Biochemist: The target is a glutaredoxin domain-containing protein from the Bacillus cereus group, with this sequence: MKEIILYGHDRCPYCVNAKDWLGKNSIPFLMKDITIKENADEYAQYNEQGVPLLVVKDLENQTEEKLLGFNPDSYAKKIGK

The starting binder is an antibody Fv: VH: QVQLVQSGGGLVKPGGSLRLSCAASGFTISDHSMSWIRQAPGKGLEWVSDIKLERGITEYADFVKGRLTISRDNVKNSMYLHMNSLRVEDTAVYYCARLQTDDDVWGQGTLVTVSA VL: EIVMTQSPGTLSLSPGETATLSCRASQMSPFNLLAWYQQRRGQAPRLLIYGASFRATDTPDRFRGSGSGTDFILTISRLEPEDFAVYYCQYESVGGKTFGQGTKLEIK

In silico complex, binder last:
Amino acid sequence: MKEIILYGHDRCPYCVNAKDWLGKNSIPFLMKDITIKENADEYAQYNEQGVPLLVVKDLENQTEEKLLGFNPDSYAKKIGK
Amino acid sequence: QVQLVQSGGGLVKPGGSLRLSCAASGFTISDHSMSWIRQAPGKGLEWVSDIKLERGITEYADFVKGRLTISRDNVKNSMYLHMNSLRVEDTAVYYCARLQTDDDVWGQGTLVTVSA
Amino acid sequence: EIVMTQSPGTLSLSPGETATLSCRASQMSPFNLLAWYQQRRGQAPRLLIYGASFRATDTPDRFRGSGSGTDFILTISRLEPEDFAVYYCQYESVGGKTFGQGTKLEIK
Repeated sequence: MKEIILYGHDRCPYCVNAKDWLGKNSIPFLMKDITIKENADEYAQYNEQGVPLLVVKDLENQTEEKLLGFNPDSYAKKIGK
Repeated sequence: QVQLVQSGGGLVKPGGSLRLSCAASGFTISDHSMSWIRQAPGKGLEWVSDIKLERGITEYADFVKGRLTISRDNVKNSMYLHMNSLRVEDTAVYYCARLQTDDDVWGQGTLVTVSA
Repeated sequence: EIVMTQSPGTLSLSPGETATLSCRASQMSPFNLLAWYQQRRGQAPRLLIYGASFRATDTPDRFRGSGSGTDFILTISRLEPEDFAVYYCQYESVGGKTFGQGTKLEIK
């Protein structure tokens, strides 16, 4: 129903915090390492500067939202927790 | 305890081949990105290759030029560096490492000497 | 290809002093994926700093990383005898990693 993508890197502290928050809340997500060329190209299309970048795709309604940085309250609101 | 134990080094002639081994204990190797880094005698550190957690994507430094290949064997919980067409300038201590997050794990290093 | 240049090549100081080590990238580092490593003689490298400014596990608080973009600094306050070693910066970019050539911190 929803597809959740986290663009980041394991040596990015806020990315690690975002991963931990998603895991603690049992939210399925796909981590995309921005140092991998294919992922860097995808990331560039969002026209953002910085990581982590959370992308929430509602596949049923064909909508997409993005959130730059990690904030637990913002994450919960965007994901519907 | 988490550790990486290396083996497989030695002396070879130019044009020769070796396989370096890196056995992981205390963690599952396929759950992490892994790296090979080398250090020629008296010189600095040089990145050689990664195998990424994400889809097992492999990456190599430009100097490798297809001569060195990283792989892992999840059954043996081990990573390898397959070395071919070796040159004298490949003489170095080779380290395997788990370079992620805020805590690294490094192997003890394995000397490869390429000499006529 | 990104080149990492460290300066000075060698730094001679006494215990108790403050060391300042510099690392410059040839290209902009928008995600600050820069690390600092310590290597004591005969040992494998040890991670000190990641993300330009975050201390790794068990790194003493006298080690401080700073900088962004192309210019990065490692500061080591109140030098201890065990701090006299070689220090490498390491940058990660799309498709790979690059180490600087190292700075040797030696006892005066």

How does it sit?

Structural biologist: Every structure and binding effect here is a computational prediction, with nothing measured at the bench. Numbering runs sequentially along each chain. Binder residues carry HC or LC, for heavy or light chain, and unlabelled residues are the target's.

Arg11 reaches between the chains, forming a salt bridge with HC Asp104 and a hydrogen bond with LC Tyr37. HC Lys52, Glu54 and Ile57 gather around Asp33 and Ile36. LC Phe31 rests against Ile34, Tyr43, Gly50 and Val51, while LC Glu92 hydrogen-bonds to His9. This design is our first reference, the best so far against which each round is judged.

Biochemist: How would LC F54L/S93R change engagement with the target?

Structural biologist: Predicted engagement is essentially unchanged, so the reference stays. LC Leu54 covers Pro13 as the phenylalanine does, suggesting either hydrophobic side chain can serve there. LC Arg93, like the serine, only grazes Thr35.

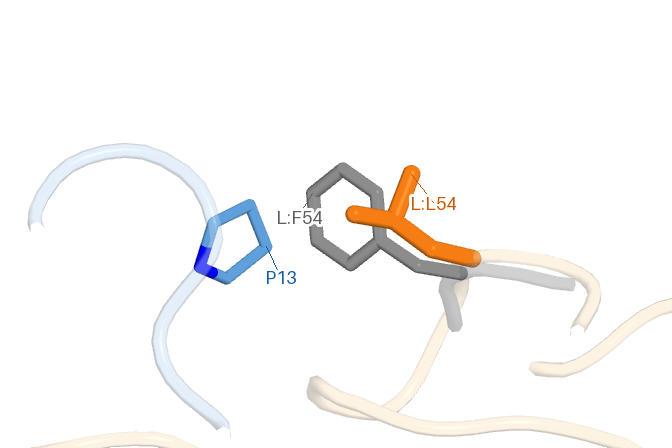
LC F54L beside Pro13, with the old side chain gray, the new one orange and target residues blue. Only one of the repeated predictions is pictured each time, with dashes for its possible hydrogen bonds; a bond that most other predictions lack is treated as absent in the text.

Biochemist: After HC E59Q with LC G51S/E92R, does the binder attach better?

Structural biologist: No, it is predicted to attach far less well, and the swaps are dropped. No reliable pose emerges, so the new contacts are unknown. In the reference, HC Glu59 and LC Gly51 hardly meet the target, whereas LC Glu92 bonds to His9. Putting a positive charge there, near Arg11, is a plausible cause.

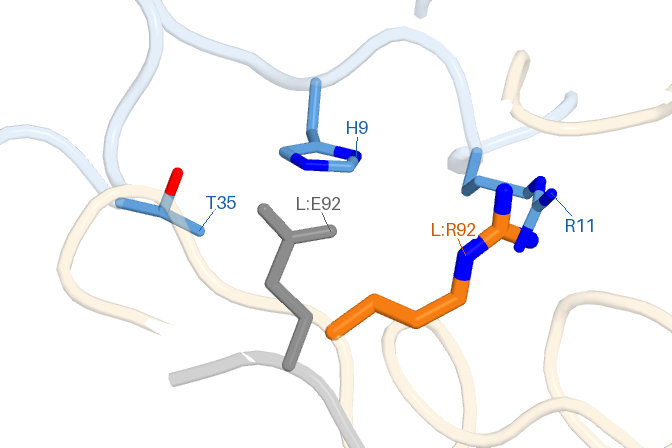
LC E92R overlaid on the reference pose, with His9, Arg11 and Thr35.

Biochemist: Does LC S29V/E92D bring stronger binding than the reference?

Structural biologist: Yes, stronger binding is predicted, and this becomes the reference. LC Asp92 packs against His9 without the glutamate's hydrogen bond or Thr35 contact, and LC Gln90 gains a hydrogen bond to Arg11. LC position 29 makes no lasting contact either way. The shorter acid may fit more easily, but neither swap can be credited alone.

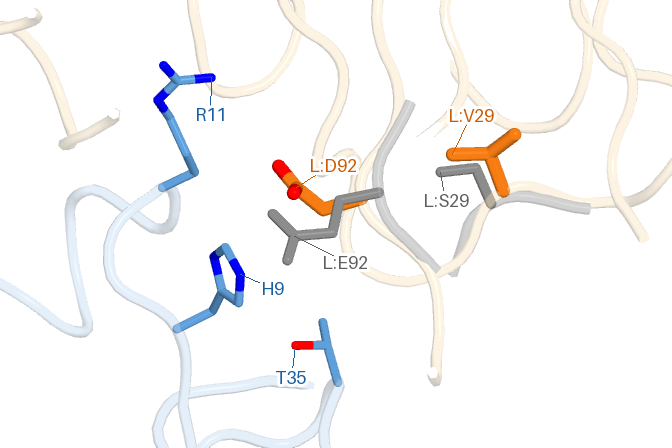
LC S29V/E92D, with His9, Arg11 and Thr35.

Biochemist: What would HC T101S with LC D92E do to engagement?

Structural biologist: It weakens sharply in the prediction, so neither is kept. Lacking threonine's methyl, HC Ser101 loses the packing on Val16. It also gives up a hydrogen bond to Asp10, though its backbone gains one to Arg11. LC Glu92 shifts from His9 to Thr35, and LC contacts with Cys12 and Tyr14 disappear. The loss may reflect this wider loosening.

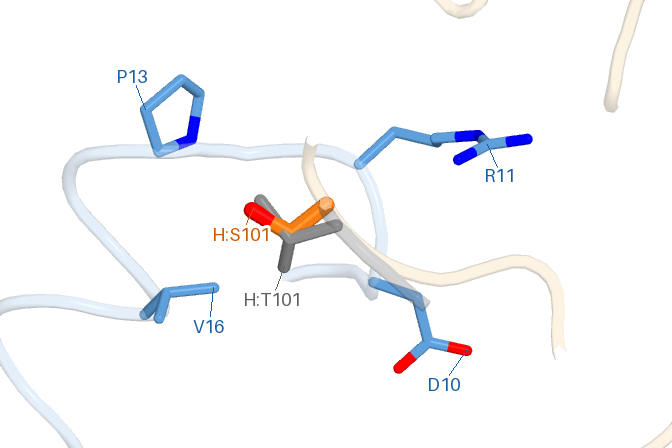
HC T101S, with Asp10, Arg11, Pro13 and Val16.

Biochemist: Is attachment better after HC E54L/E59N/L99E?

Structural biologist: No, modelled attachment is much poorer, and the reference stands. HC Glu54 packs on Ile36 and hydrogen-bonds to Asn39 and the Asp33 backbone. Leucine cannot make those side-chain bonds and loses steady contact altogether, which probably matters. HC positions 59 and 99 are marginal contacts to begin with.

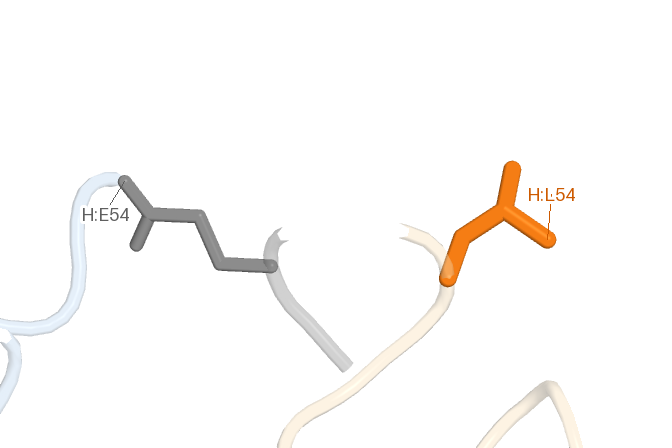
HC E54L, with the old binder overlaid on the new pose and no target residue near enough to draw.

Biochemist: Does HC E59D/D104P give stronger binding?

Structural biologist: No, computed binding weakens, and we discard both. HC Pro104 has no charge to replace the aspartate's salt bridge with Arg11. LC Asp92 picks up a bridge to that arginine, apparently without making up the loss. HC Asp59 gives up only faint contacts with Thr35 and Ile36.

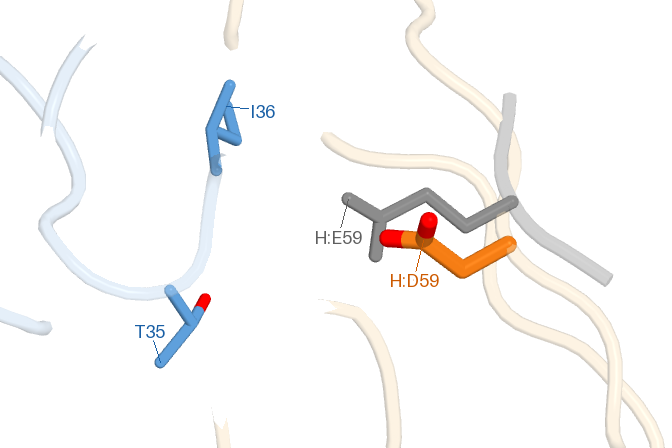
HC E59D, with Thr35 and Ile36.

Biochemist: How would LC F31P/L33S/F54L affect engagement?

Structural biologist: Predicted engagement falls steeply, so the reference holds. LC Pro31 abandons the patch around Ile34, Tyr43 and Val51 that the phenyl ring covers. LC Ser33 merely brushes His9 and Arg11, where leucine packs on both and on Cys12. LC Leu54 keeps Pro13 but misses Tyr14. Stripping away so much hydrophobic packing is the likely cost.

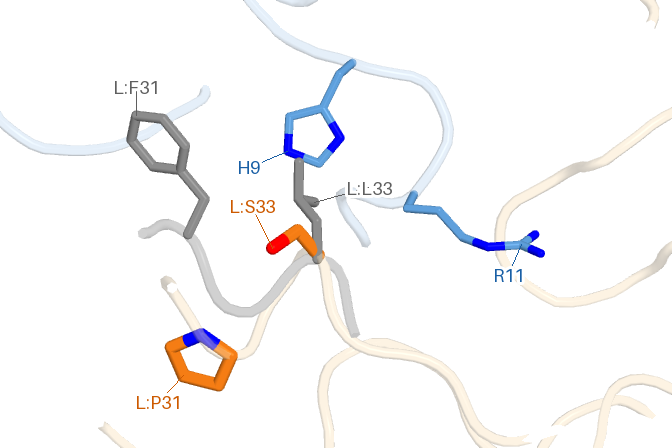
LC F31P/L33S near His9 and Arg11, with the old binder overlaid on the new pose.

Biochemist: With LC Y50F/D92R, does the binder attach better?

Structural biologist: No, it is expected to attach far less well, with no dependable pose, and both are rejected. LC Tyr50, which lies on Pro13, loses only a hydroxyl, while the acid beside His9 reverses its charge. Arginine at LC 92 again accompanies an unresolved pose, supporting repulsion near Arg11 without isolating it.

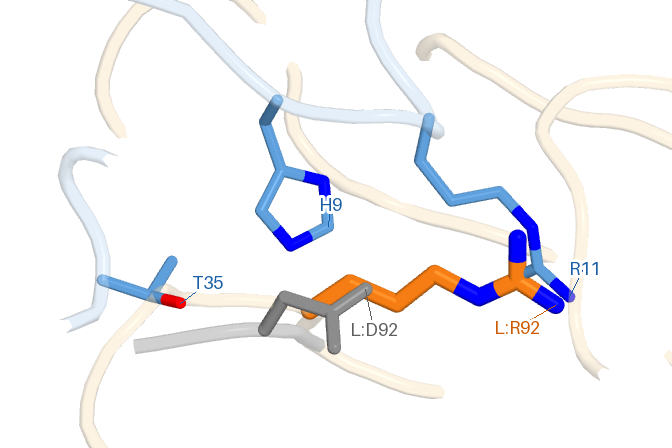
LC D92R overlaid on the reference pose, with His9, Arg11 and Thr35.

Biochemist: Does HC Q100Y/T101G with LC A56G outdo the reference?

Structural biologist: Yes, stronger binding is computed, and all three carry forward. HC Tyr100 packs on Asp10 and takes over Val16 from the threonine. HC Gly101 keeps the backbone bond with Asp10 and takes over the one to Arg11 from the glutamine. Glycine's flexibility may let the ring settle. LC position 56 has no steady contact before or after.

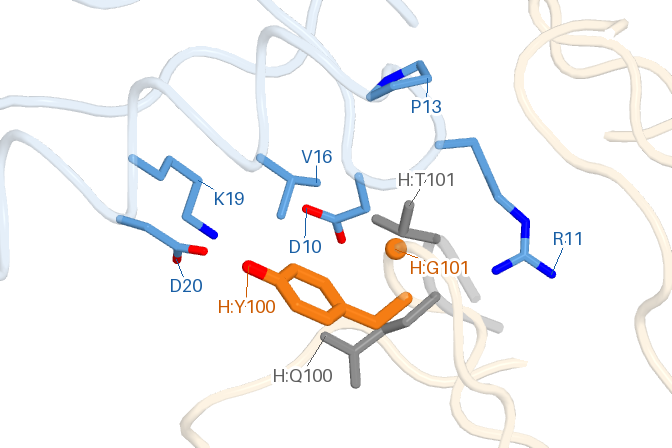
HC Q100Y/T101G, with Asp10, Arg11, Pro13, Val16, Lys19 and Asp20.

Biochemist: How would LC Y50F/G51P alter engagement?

Structural biologist: The model has it weakening, so neither stays. LC Phe50 preserves the packing on Arg11 and Pro13, and LC Pro51 sits closer against Pro13 than glycine does. But the salt bridges from HC Asp104 to Arg11 and HC Lys52 to Asp33 both go, despite new hydrogen bonds to Arg11. A rigid proline may shift the fit.

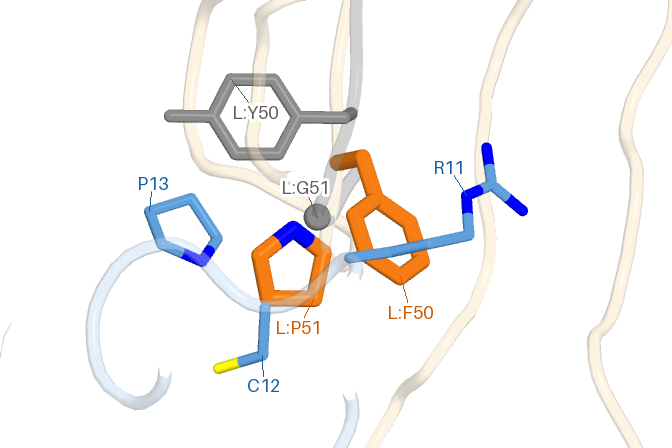
LC Y50F/G51P, with Arg11, Cys12 and Pro13.

Biochemist: After HC D102S with LC P30R, is attachment better?

Structural biologist: Yes, it is predicted to attach better, making this the reference. The contacts explain little: HC position 102 has no stable partner either way, and LC Arg30 just reaches Tyr43 and Gln49, which the proline does not. A less negative binder or a freer loop might contribute.

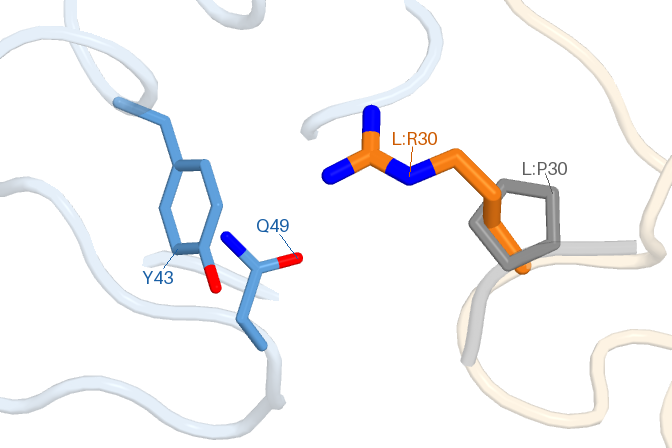
LC P30R, with Tyr43 and Gln49.

Biochemist: Does HC L99T with LC L33Y/S93R strengthen binding?

Structural biologist: No, predicted binding weakens greatly, and none is retained. LC Tyr33 keeps His9 and Cys12 and reaches Ile34 and Thr35, but loses leucine's packing on Arg11. HC Thr99 now packs on that arginine, and LC Arg93 still skims Thr35. The added contacts do not explain the drop, though tyrosine may be too bulky here.

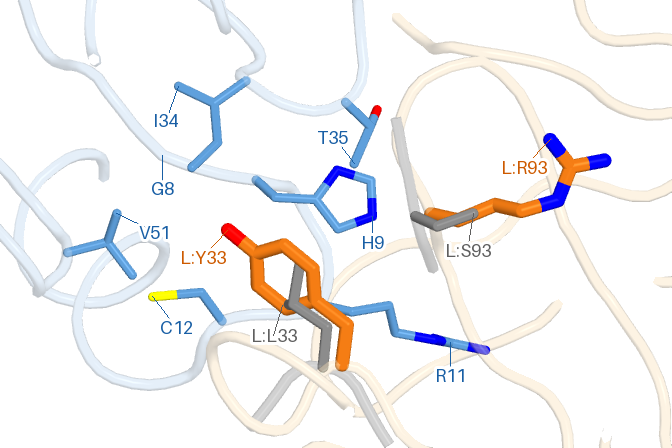
LC L33Y/S93R, with His9, Arg11, Cys12, Ile34 and Thr35.

Biochemist: What does HC G101E/D104Y do to engagement?

Structural biologist: Modelled engagement is much weaker, so we keep the reference. HC Tyr104 replaces the Arg11 salt bridge with a hydrogen bond and packing. Although LC Asp92 forms its own bridge, LC Leu47 and Tyr50 lose their hold on Arg11, suggesting a disturbed pocket. HC Glu101 reaches Val16, but loses the backbone bond to Arg11 and brings negative charge near Asp10.

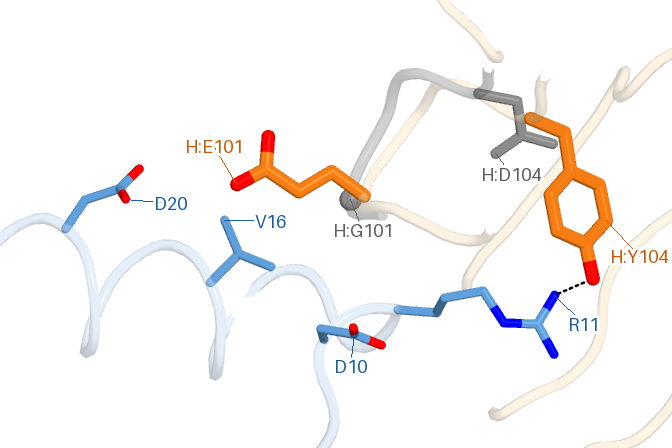
HC G101E/D104Y, with Asp10, Arg11, Val16 and Asp20.

Biochemist: Does the binder attach better after HC E54Q/R55K with LC S93A?

Structural biologist: No, about as before by prediction, so nothing carries forward. HC Gln54 loses the bond to the Asp33 backbone but keeps Ile36 and Asn39, implying that shape and hydrogen bonding matter more than charge there. HC position 55 lacks steady contact in both designs, and LC Ala93 remains at the fringe of Thr35.

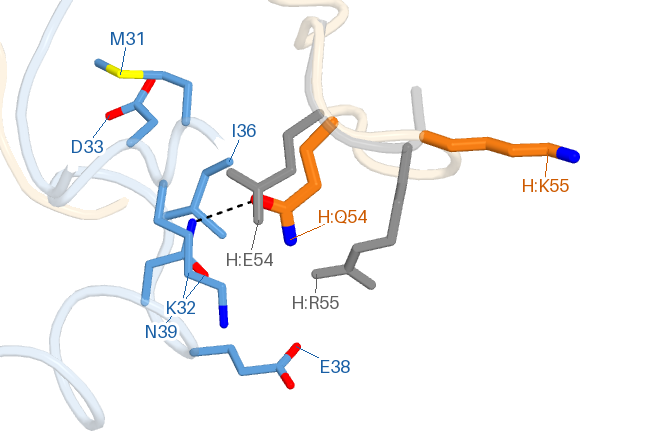
HC E54Q/R55K, with Asp33, Ile36, Glu38 and Asn39.

Biochemist: Does HC E54R with LC V94D bind more strongly than the reference?

Structural biologist: No, weaker binding is expected, and both are dropped. HC Arg54 holds none of the glutamate's contacts. LC Asp94 keeps Thr35 but loses valine's packing on Lys37 and Ala40, and the backbone bond from LC Gly95 to Thr35 goes too. That surface seems to suit a nonpolar neighbour, despite the lysine's charge.

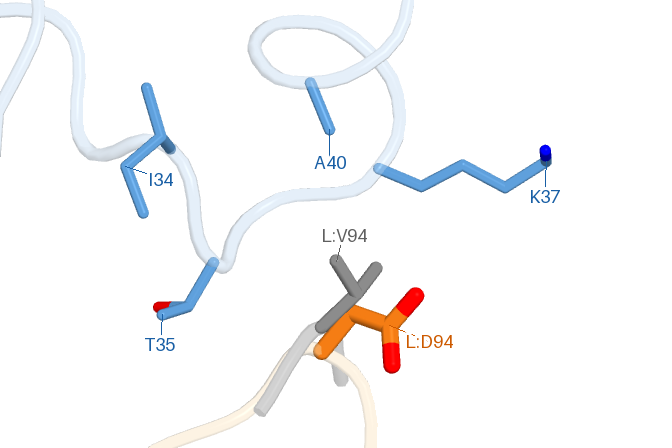
LC V94D, with Ile34, Thr35, Lys37 and Ala40.

Biochemist: How would HC G101S/D103K with LC D92E change engagement?

Structural biologist: Computed engagement stays about level, as does the choice of reference. HC Ser101 keeps both backbone bonds and takes over Val16 from HC Tyr100. HC Lys103 loses only a faint Arg11 contact, and LC Glu92 stays on His9. The same serine and glutamate accompany a large predicted loss in round four, so their effect evidently depends on their surroundings.

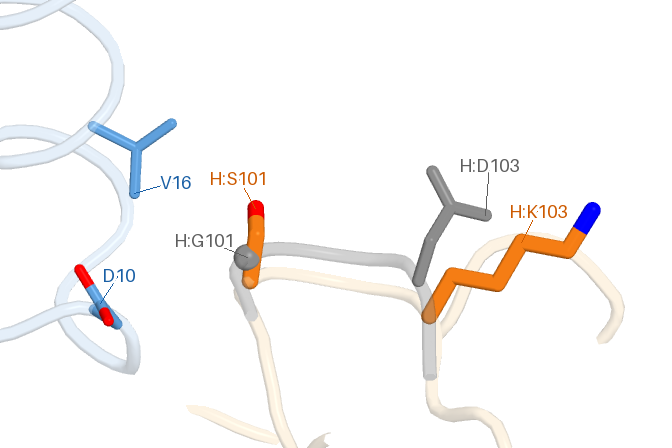
HC G101S/D103K, with Asp10 and Val16.

Biochemist: Is attachment better with HC G101P and LC S93L?

Structural biologist: No, it is predicted to attach less well, and we leave both behind. Proline has no backbone NH, which probably explains why HC Pro101 loses the bond with Asp10 while keeping the one to Arg11. HC Tyr100 moves from Val16 to His9 and Arg11. LC Leu93 scarcely meets Thr35.

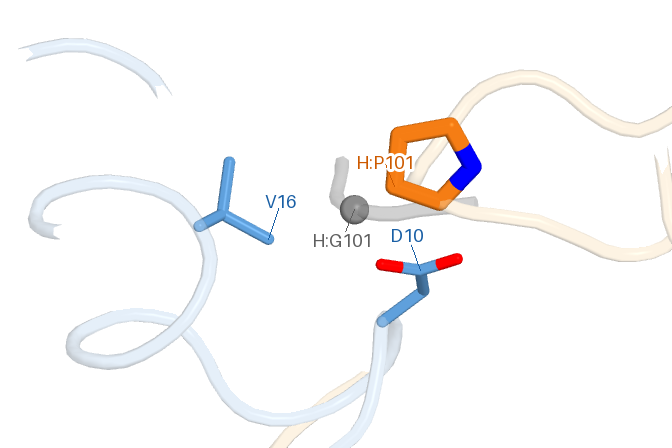
HC G101P, with Asp10 and Val16.

Biochemist: Does HC Y100G with LC G51Y/F54V bring stronger binding?

Structural biologist: No, predicted binding roughly matches the reference, which stays. HC Gly100 trades packing on Asp10 and Val16 for a backbone bond to Arg11. LC Val54 largely lets go of Pro13 and Tyr14, but LC Tyr51 covers both, plus Cys12. The new ring may offset the two removed.

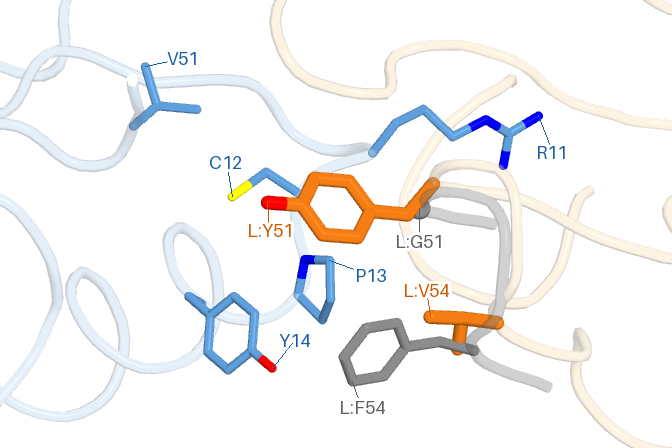
LC G51Y/F54V, with Arg11, Cys12, Pro13, Tyr14 and Val51.

Biochemist: Which design comes out best overall?

Structural biologist: The one from round eleven, carrying HC Q100Y/T101G/D102S and LC S29V/P30R/A56G/E92D. It is predicted to bind far better than the start, with a confidently modelled interface. Its sequence is: VH: QVQLVQSGGGLVKPGGSLRLSCAASGFTISDHSMSWIRQAPGKGLEWVSDIKLERGITEYADFVKGRLTISRDNVKNSMYLHMNSLRVEDTAVYYCARLYGSDDVWGQGTLVTVSA VL: EIVMTQSPGTLSLSPGETATLSCRASQMVRFNLLAWYQQRRGQAPRLLIYGASFRGTDTPDRFRGSGSGTDFILTISRLEPEDFAVYYCQYDSVGGKTFGQGTKLEIK

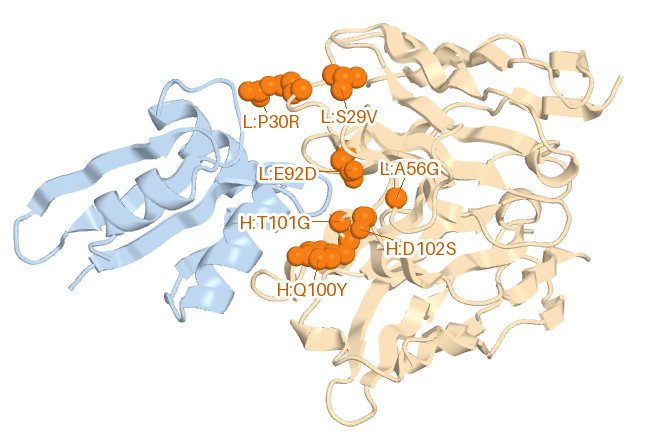
The final complex, with the target pale blue, the binder pale orange and side chains that differ from the start as orange spheres.

Biochemist: So what does this target want from a binder?

Structural biologist: The predictions favor enclosing Arg11, with aspartate at HC 104 and packing or hydrogen bonding from LC Leu33, Tyr37, Leu47 and Tyr50. Beside His9, they favor an acid at LC 92. HC 101 does well as a small residue whose backbone bonds to Asp10 and Arg11, with HC Tyr100 available to cover Val16.

Around that center, they favor hydrophobic cover: LC Phe31 on the Ile34 and Tyr43 patch, LC Val94 against Lys37 and Ala40, and a ring at LC 54 or 51 over Pro13 and Tyr14. Near Asp33, Ile36 and Asn39, they favor HC Lys52 and Ile57, with glutamate or glutamine at HC 54.

They argue against arginine at LC 92, removing the acid at HC 104, leucine or arginine at HC 54, serine or tyrosine at LC 33, aspartate at LC 94, and proline at HC 101, LC 31 or LC 51. Because the swaps come in groups, each of these single-position preferences remains an inference.